# Substitutions in a minibinder against SdhE

The target is the FAD assembly factor SdhE from Phyllobacteriaceae.

Target sequence: MTGTTRSSHDLDPRRRRALVRSWRRGTREMDLVLGGFADAEIDRLSEDELAQYEALLEVPDTQLFKWVTGEATVEPLHDTPLFARILATRAN

Starting binder sequence: SESEKARIYRSLVEWFERVFEQEKAALKNPDGYDSYGFDPERFERFRSLLVKRYEKILEEEAQ

A model of the two together, with the target as the first chain:
């Protein structure tokens, strides 16, 4: 029926900051990809996954764009199950 | 049936086409919709590159 009602008020400060950073990148297509993922998943990331996500948020949008479209090979540090999960979440 | 990789990219294309129509409509009638950072030329390029990647996946899998 309805899902769990969890607001940003329940998120610890680290996850709340990551959520805001997901939506405030300035490249609209990357905001939509990352922000949509974060809205759905930020509360469920393990500590290790959250660290991976925070590192991904440091990548410039021009590079993320090329990774998502396949124009460039994802760098090994970011070529992780988490990255695949971001794409799969948008695929829903 | 379709591979998981192909399905992900097909769904990404379908999702992005809906979003692109929404963003274009918001230029004409924003109605409180925040489109900060929207660039139609970049959106069109992103869309076409997603389509190209999907088509390439299909070609590779058909061989």
């Amino acid at each position: 029926m309805t899902g769990t009602t969890r607001s940003s008020h329940d998120l610890d400060p680290r996850r709340r900051r990551a959520l805001v950073r997901s939506w405030r990148r300035g490249t609209r297509e990357m905001d939509l990809v990352l922000g949509g993922f974060a809205d759905a998943e930020i509360d469920r990331l393990s500590e290790d996954e959250l660290a991976q996500y925070e590192a991904l948020l440091e990548v410039p949008d021009t590079q993320l764009f090329k990774w998502v479209t396949g124009e460039a090979t994802v760098e090994p540090l970011h070529d992780t199950p988490l990255f695949a999960r971001i794409l799969a979440t948008r695929a829903n | 049936s379709e591979s998981e990789k192909a399905r992900i990219y097909r769904s990404l294309v379908e999702w992005f086409e809906r979003v692109f129509e929404q963003e274009k409509a918001a230029l004409k009638n924003p109605d409180g919709y925040d489109s900060y950072g929207f660039d139609p030329e970049r959106f069109e390029r992103f869309r076409s590159l997603l389509v190209k990647r999907y088509e390439k996946i299909l070609e590779e899998e058909a061989q």

All structures and binding outcomes described here are computed predictions, and none is an experimental measurement.

1. The first candidate changes binder Glu23 to Gly in helix 1, where the glutamate forms a salt bridge with target Arg28. Introduced into the starting design, the substitution produces a loss in predicted binding and is dropped. Gly23 makes no lasting contact, and the backbone hydrogen bond from binder Asp34 to Arg28 also disappears. Losing the charge pair probably matters, and glycine may also loosen the helix.

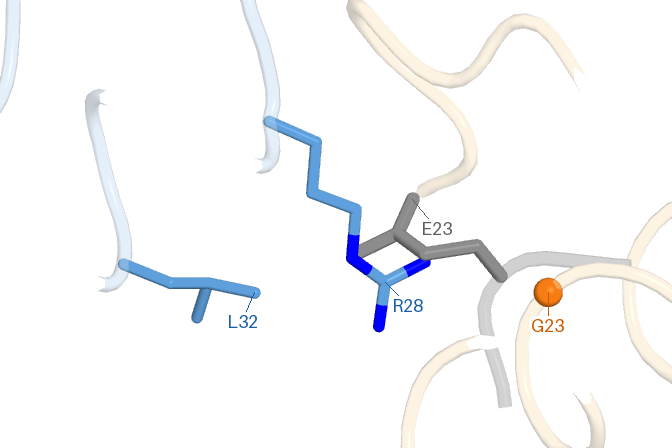
Glu23 to Gly, with the old side chain in gray, the new residue in orange and target Arg28 and Leu32 in blue. Throughout, dashed lines are the polar contacts of just the one model drawn; the text goes by what most predictions agree on, which may be fewer bonds.

2. Binder Ser11 to Gly alters a helix 1 residue that rests on target Ala91 and hydrogen-bonds to its backbone. The variant is predicted to be a better binder and becomes the running best. Gly11 only grazes Ala91, while binder Leu12 now packs against it. The helix may settle differently, although these contacts do not fully explain the gain.

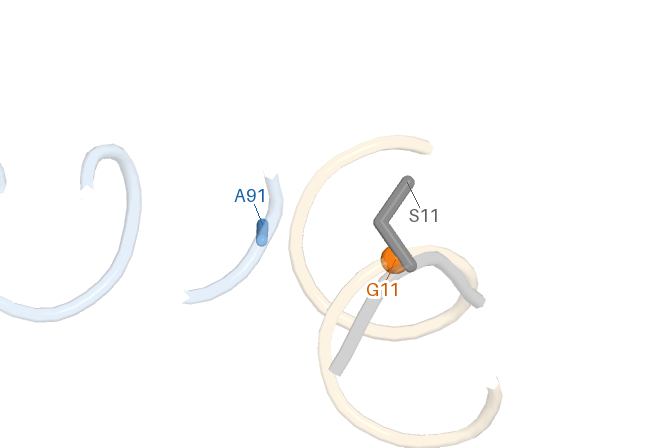
Ser11 to Gly, beside target Ala91.

3. Binder Phe46 to Tyr and Leu49 to Asn are combined in helix 2. Phe46 lies against target Glu29, Met30, Phe65, Val68 and Thr69, and Leu49 against target Thr69 and Glu71. The variant is expected to bind far less avidly than the running best. Tyr46 loses Met30 and Val68, Asn49 hydrogen-bonds to Glu71, and the binder loop loses hydrogen bonds to target Arg28. Added polarity probably suits this largely nonpolar patch poorly, but neither substitution is isolated.

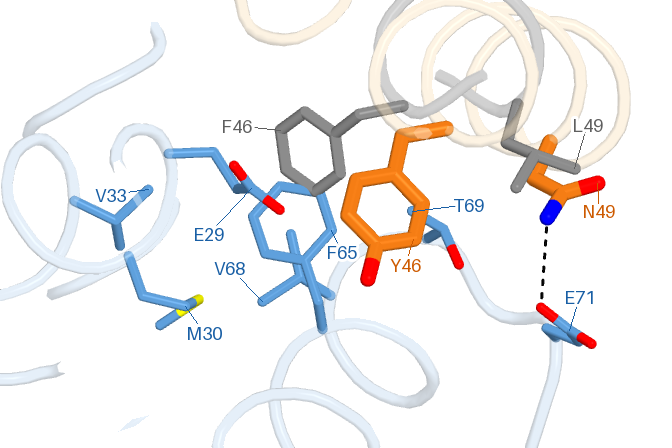
Phe46 to Tyr and Leu49 to Asn, with target Glu29, Met30, Phe65, Val68, Thr69 and Glu71.

4. Binder Trp15 to Phe shrinks a helix 1 ring that touches target Leu32, Val33 and Arg90. Our model estimates that binding is essentially unchanged, and Trp15 stays. Phe15 retains only Arg90, but binder Phe16 takes up Leu32 and Val33, which may compensate.

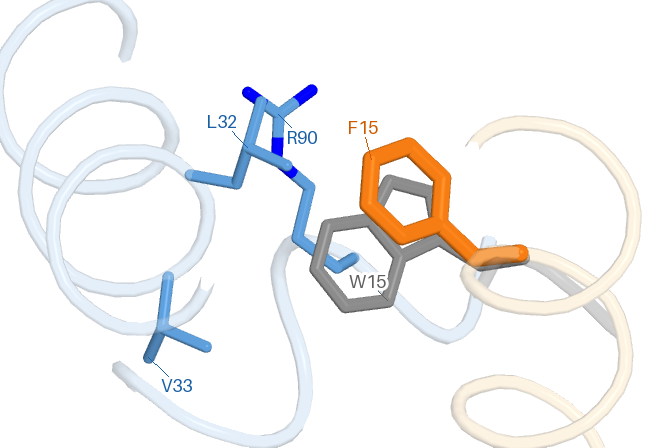
Trp15 to Phe, near target Leu32, Val33 and Arg90.

5. Binder Leu12 to Pro in helix 1 accompanies Phe43 to Met in helix 2. Leu12 contacts target Leu87, Arg90 and Ala91, and Phe43 contacts target Arg28, Glu29 and Leu32. In the prediction, the variant looks like a far worse binder than the running best. It cannot be placed reliably on the target, so its contacts are unknown. Proline plausibly disrupts helix 1, although the methionine may contribute.

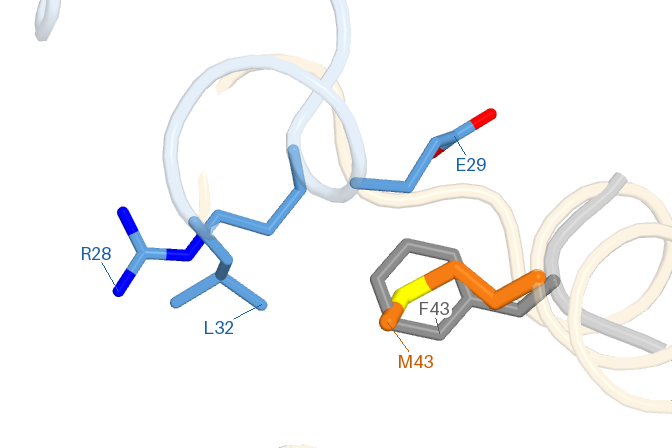
Phe43 to Met, with target Arg28, Glu29 and Leu32.

6. Binder Gly37 to Asn adds a side chain where the loop backbone hydrogen-bonds to the backbone of target Arg28. The substitution compromises computed affinity. Asn37 keeps that bond, touches target Thr27 and Arg28, and hydrogen-bonds to target Asp31, but binder Tyr33 and Asp34 lose their bonds to Arg28. Glycine probably permits a loop shape worth more than the added contacts.

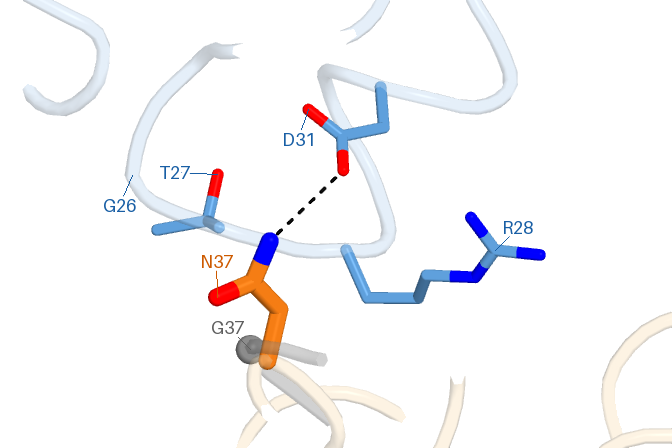
Gly37 to Asn, beside target Gly26, Thr27, Arg28 and Asp31.

7. Binder Glu21 to Arg is paired with Asp34 to Ala. Glu21, in helix 1, has no persistent target contact, while Asp34, in the loop, bonds through its backbone to target Arg28. The pair produces no net change in predicted binding and is not kept. Neither new residue engages the target, and binder Tyr33 loses its bond to Arg28. Binder Ser35 now leans on that arginine, perhaps offsetting the losses.

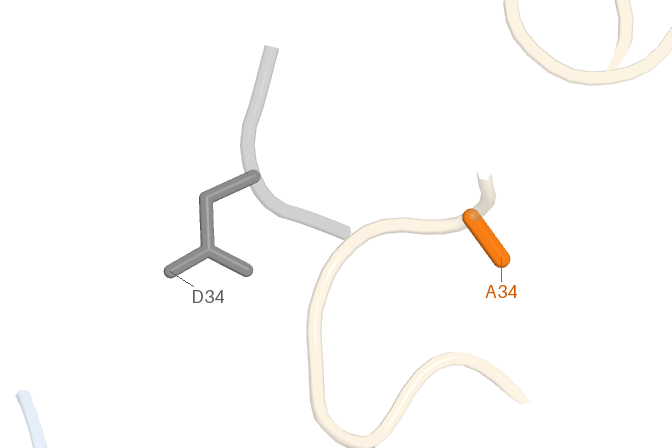
Asp34 to Ala, with the old binder laid onto the new pose and no target residue close enough to draw.

8. Binder Tyr36 to Arg replaces a loop residue that only brushes target Gly26, Arg28 and Asp31. The variant is modelled to be about as good a binder as the running best, which stands. Arg36 is similarly loose against Arg28 and Asp31, suggesting that neither side chain contributes much.

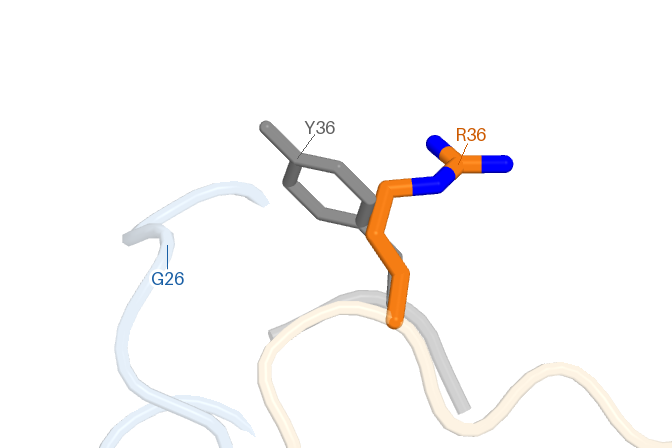
Tyr36 to Arg, near target Gly26.

9. Binder Gly11 to Ser and Leu12 to Ile change neighbors in helix 1. Gly11 skims target Ala91, and Leu12 meets target Leu87, Arg90 and Ala91. The variant is expected to bind far less avidly than the running best. Ser11 rests on Ala91, while Ile12 keeps only Leu87. Branching close to the backbone may limit the reach of isoleucine, but the candidate also reverses a favorable substitution, so the loss cannot be apportioned.

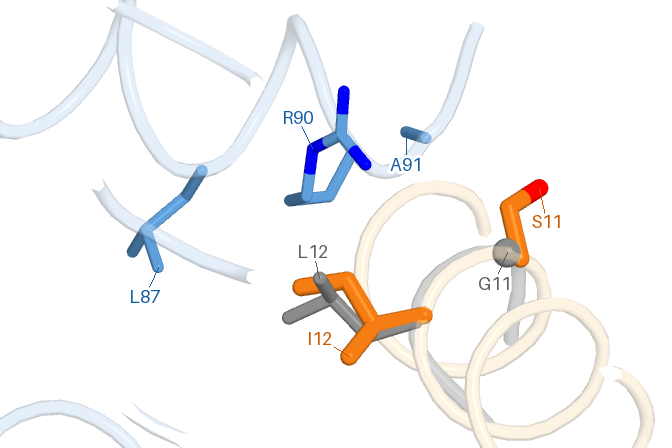
Leu12 to Ile and Gly11 to Ser, with target Leu87, Arg90 and Ala91.

10. Binder Phe43 to Ser removes the ring lying against target Arg28, Glu29 and Leu32. Our model estimates no appreciable change in binding, and Phe43 is retained. Ser43 hydrogen-bonds to Glu29 through both backbone and side chain, so polar bonding may make up for the lost packing.

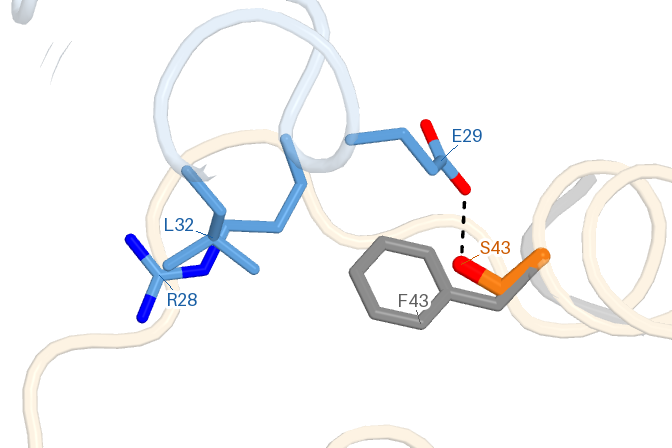
Phe43 to Ser, beside target Arg28, Glu29 and Leu32.

11. Binder Ser35 to Pro alters a loop residue in marginal contact with target Arg28. As modelled, the variant looks like a worse binder than the running best. Pro35 has no stable contact, binder Asp34 loses its backbone bond to Arg28, and binder Arg42 leaves target Phe65. The restricted backbone of proline probably distorts the loop.

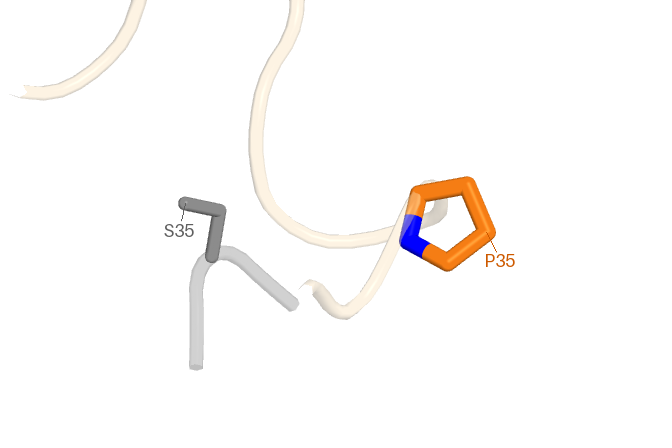
Ser35 to Pro, with the old binder laid onto the new pose and no target residue near enough to show.

12. Binder Gly11 to Tyr puts a large ring where glycine grazes target Ala91. Predicted affinity is conserved, and Gly11 stays. Tyr11 packs against Ala91, and binder Phe16 gains target Leu32 and Val33, but binder Leu12 loses target Leu87 and Ala91. The site appears to accept bulk by trading contacts.

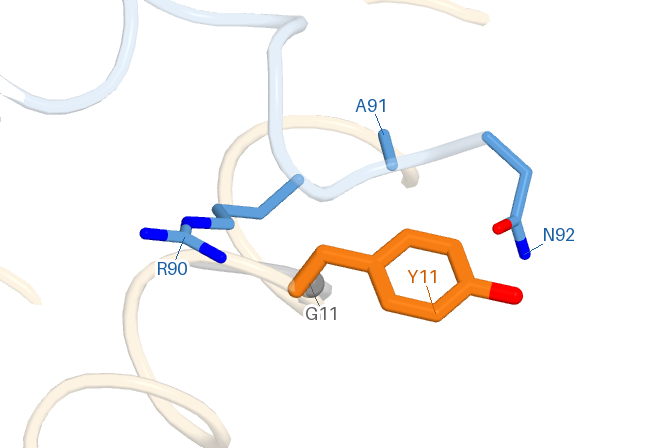
Gly11 to Tyr, near target Arg90, Ala91 and Asn92.

13. Binder Arg47 to Val and Arg53 to Gln both fall in helix 2. Arg47 has no lasting target contact, and Arg53 touches target Thr69. Together they produce a gain in predicted binding, and the candidate becomes the running best. Val47 stays off the target, while Gln53 spans target Thr69 and Gly70. Binder Leu50 gains target Val68, and binder Phe16 gains target Leu32 and Val33, although binder Trp15 leaves Val33 and binder Leu12 leaves target Ala91. The helices may seat better, but neither substitution can be credited alone.

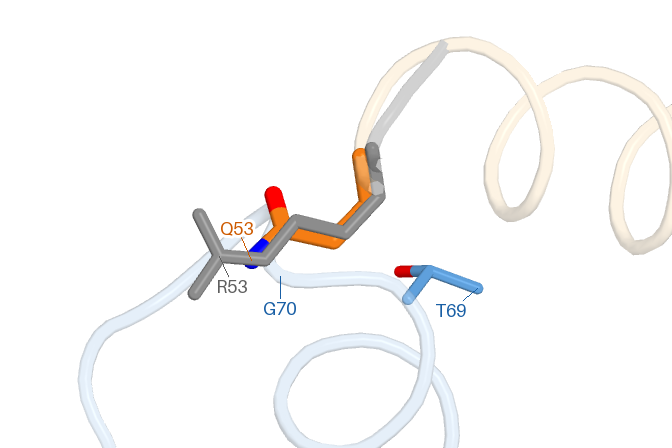
Arg53 to Gln, with target Thr69 and Gly70.

14. Binder Gly11 to Leu accompanies Asp34 to Arg. Gly11 lightly touches target Arg90 and Ala91, and the Asp34 backbone bonds to target Arg28. The variant is predicted to be about as good a binder as the running best and is set aside. Leu11 covers Arg90 and Ala91, binder Leu12 loses target Leu87 and Arg90, and binder Ser35 meets Arg28 as Arg34 disengages. Gains and losses seem to cancel.

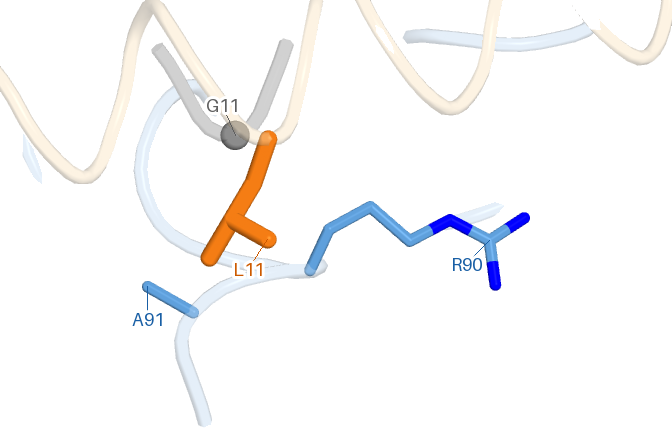
Gly11 to Leu, beside target Arg90 and Ala91.

15. Binder Arg45 to Tyr and Phe46 to Asn are adjacent in helix 2. Arg45 rests on target Phe65 and forms a salt bridge with target Glu71, while Phe46 contacts target Glu29, Met30, Phe65, Val68 and Thr69. The variant is expected to bind far less avidly than the running best. Tyr45 scarcely reaches Glu71, and Asn46 retains Phe65 and hydrogen-bonds to Glu29 but loses the rest. Both the missing salt bridge and the reduced nonpolar packing could be responsible.

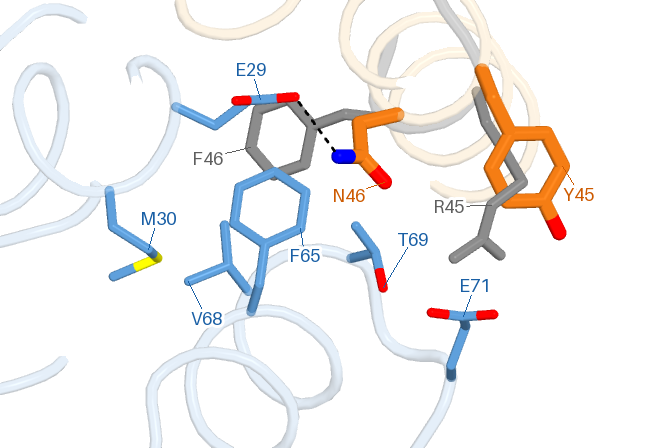
Phe46 to Asn and Arg45 to Tyr, with target Glu29, Met30, Phe65, Val68, Thr69 and Glu71.

16. Binder Ile8 to Leu is combined with Phe43 to His. Ile8, in helix 1, touches target Leu87, Ala88 and Ala91, and Phe43 touches target Arg28, Glu29 and Leu32. Our model estimates that the pair diminishes binding. Leu8 loses Ala91, His43 keeps only Glu29, now with a hydrogen bond, and binder Tyr9 and Leu12 leave Leu87. Since serine is tolerated at position 43, disturbed helix 1 packing is a plausible cause, though unproven.

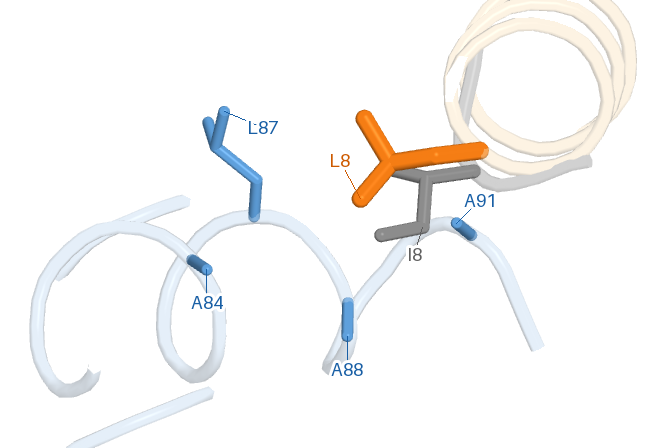
Ile8 to Leu, near target Ala84, Leu87, Ala88 and Ala91.

17. Binder Trp15 to Phe recurs in the current running best, where the tryptophan contacts target Leu32 and Arg90. In the prediction, the variant looks like neither a better nor a worse binder, and Trp15 stays. Phe15 again holds only Arg90, a loss probably cushioned because binder Phe16 already covers Leu32.

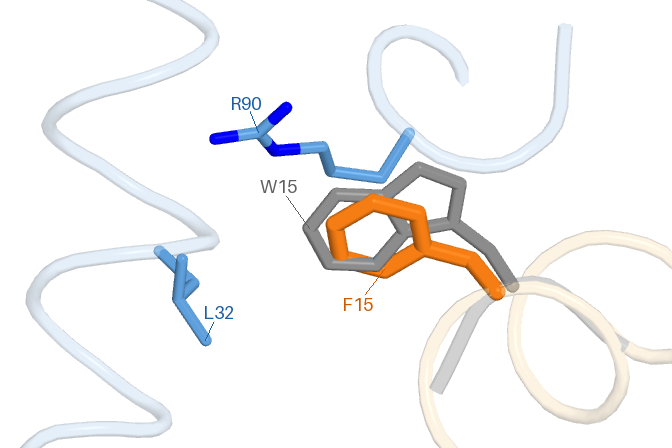
Trp15 to Phe, with target Leu32 and Arg90.

The overall best is candidate 13, which carries Ser11 to Gly, Arg47 to Val and Arg53 to Gln. It is predicted to bind far better than the starting design, and its interface is modelled with confidence.

Final binder sequence: SESEKARIYRGLVEWFERVFEQEKAALKNPDGYDSYGFDPERFERFVSLLVKQYEKILEEEAQ

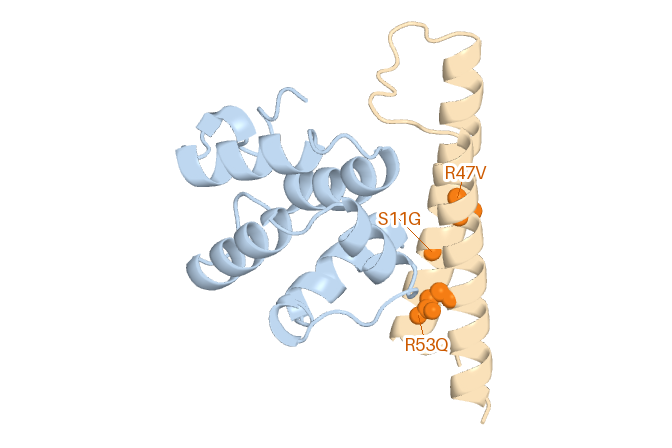
The final complex, with the target in pale blue, the binder in pale orange and side chains that differ from the start as orange spheres.

The predictions favor nonpolar binder side chains on two target patches: Phe46 against target Met30, Phe65 and Val68, with binder Leu49 alongside, and Ile8 and Leu12 against the target helix from Leu87 to Ala91. The evidence for these comes from paired substitutions. They also favor holding target Arg28 with an acidic residue at binder position 23 and a hydrogen-bonding loop that keeps Gly37.

Elsewhere in the binder, Val47 and Gln53 are favored as a pair. Position 11 fares better with glycine than serine, yet accepts tyrosine and, in a paired substitution, leucine. Phe15, Arg36 and Ser43 are tolerated without benefit. The predictions argue against proline in helix 1 or the loop, added polarity around position 46, and the assumption that leucine and isoleucine are interchangeable at positions 8 and 12.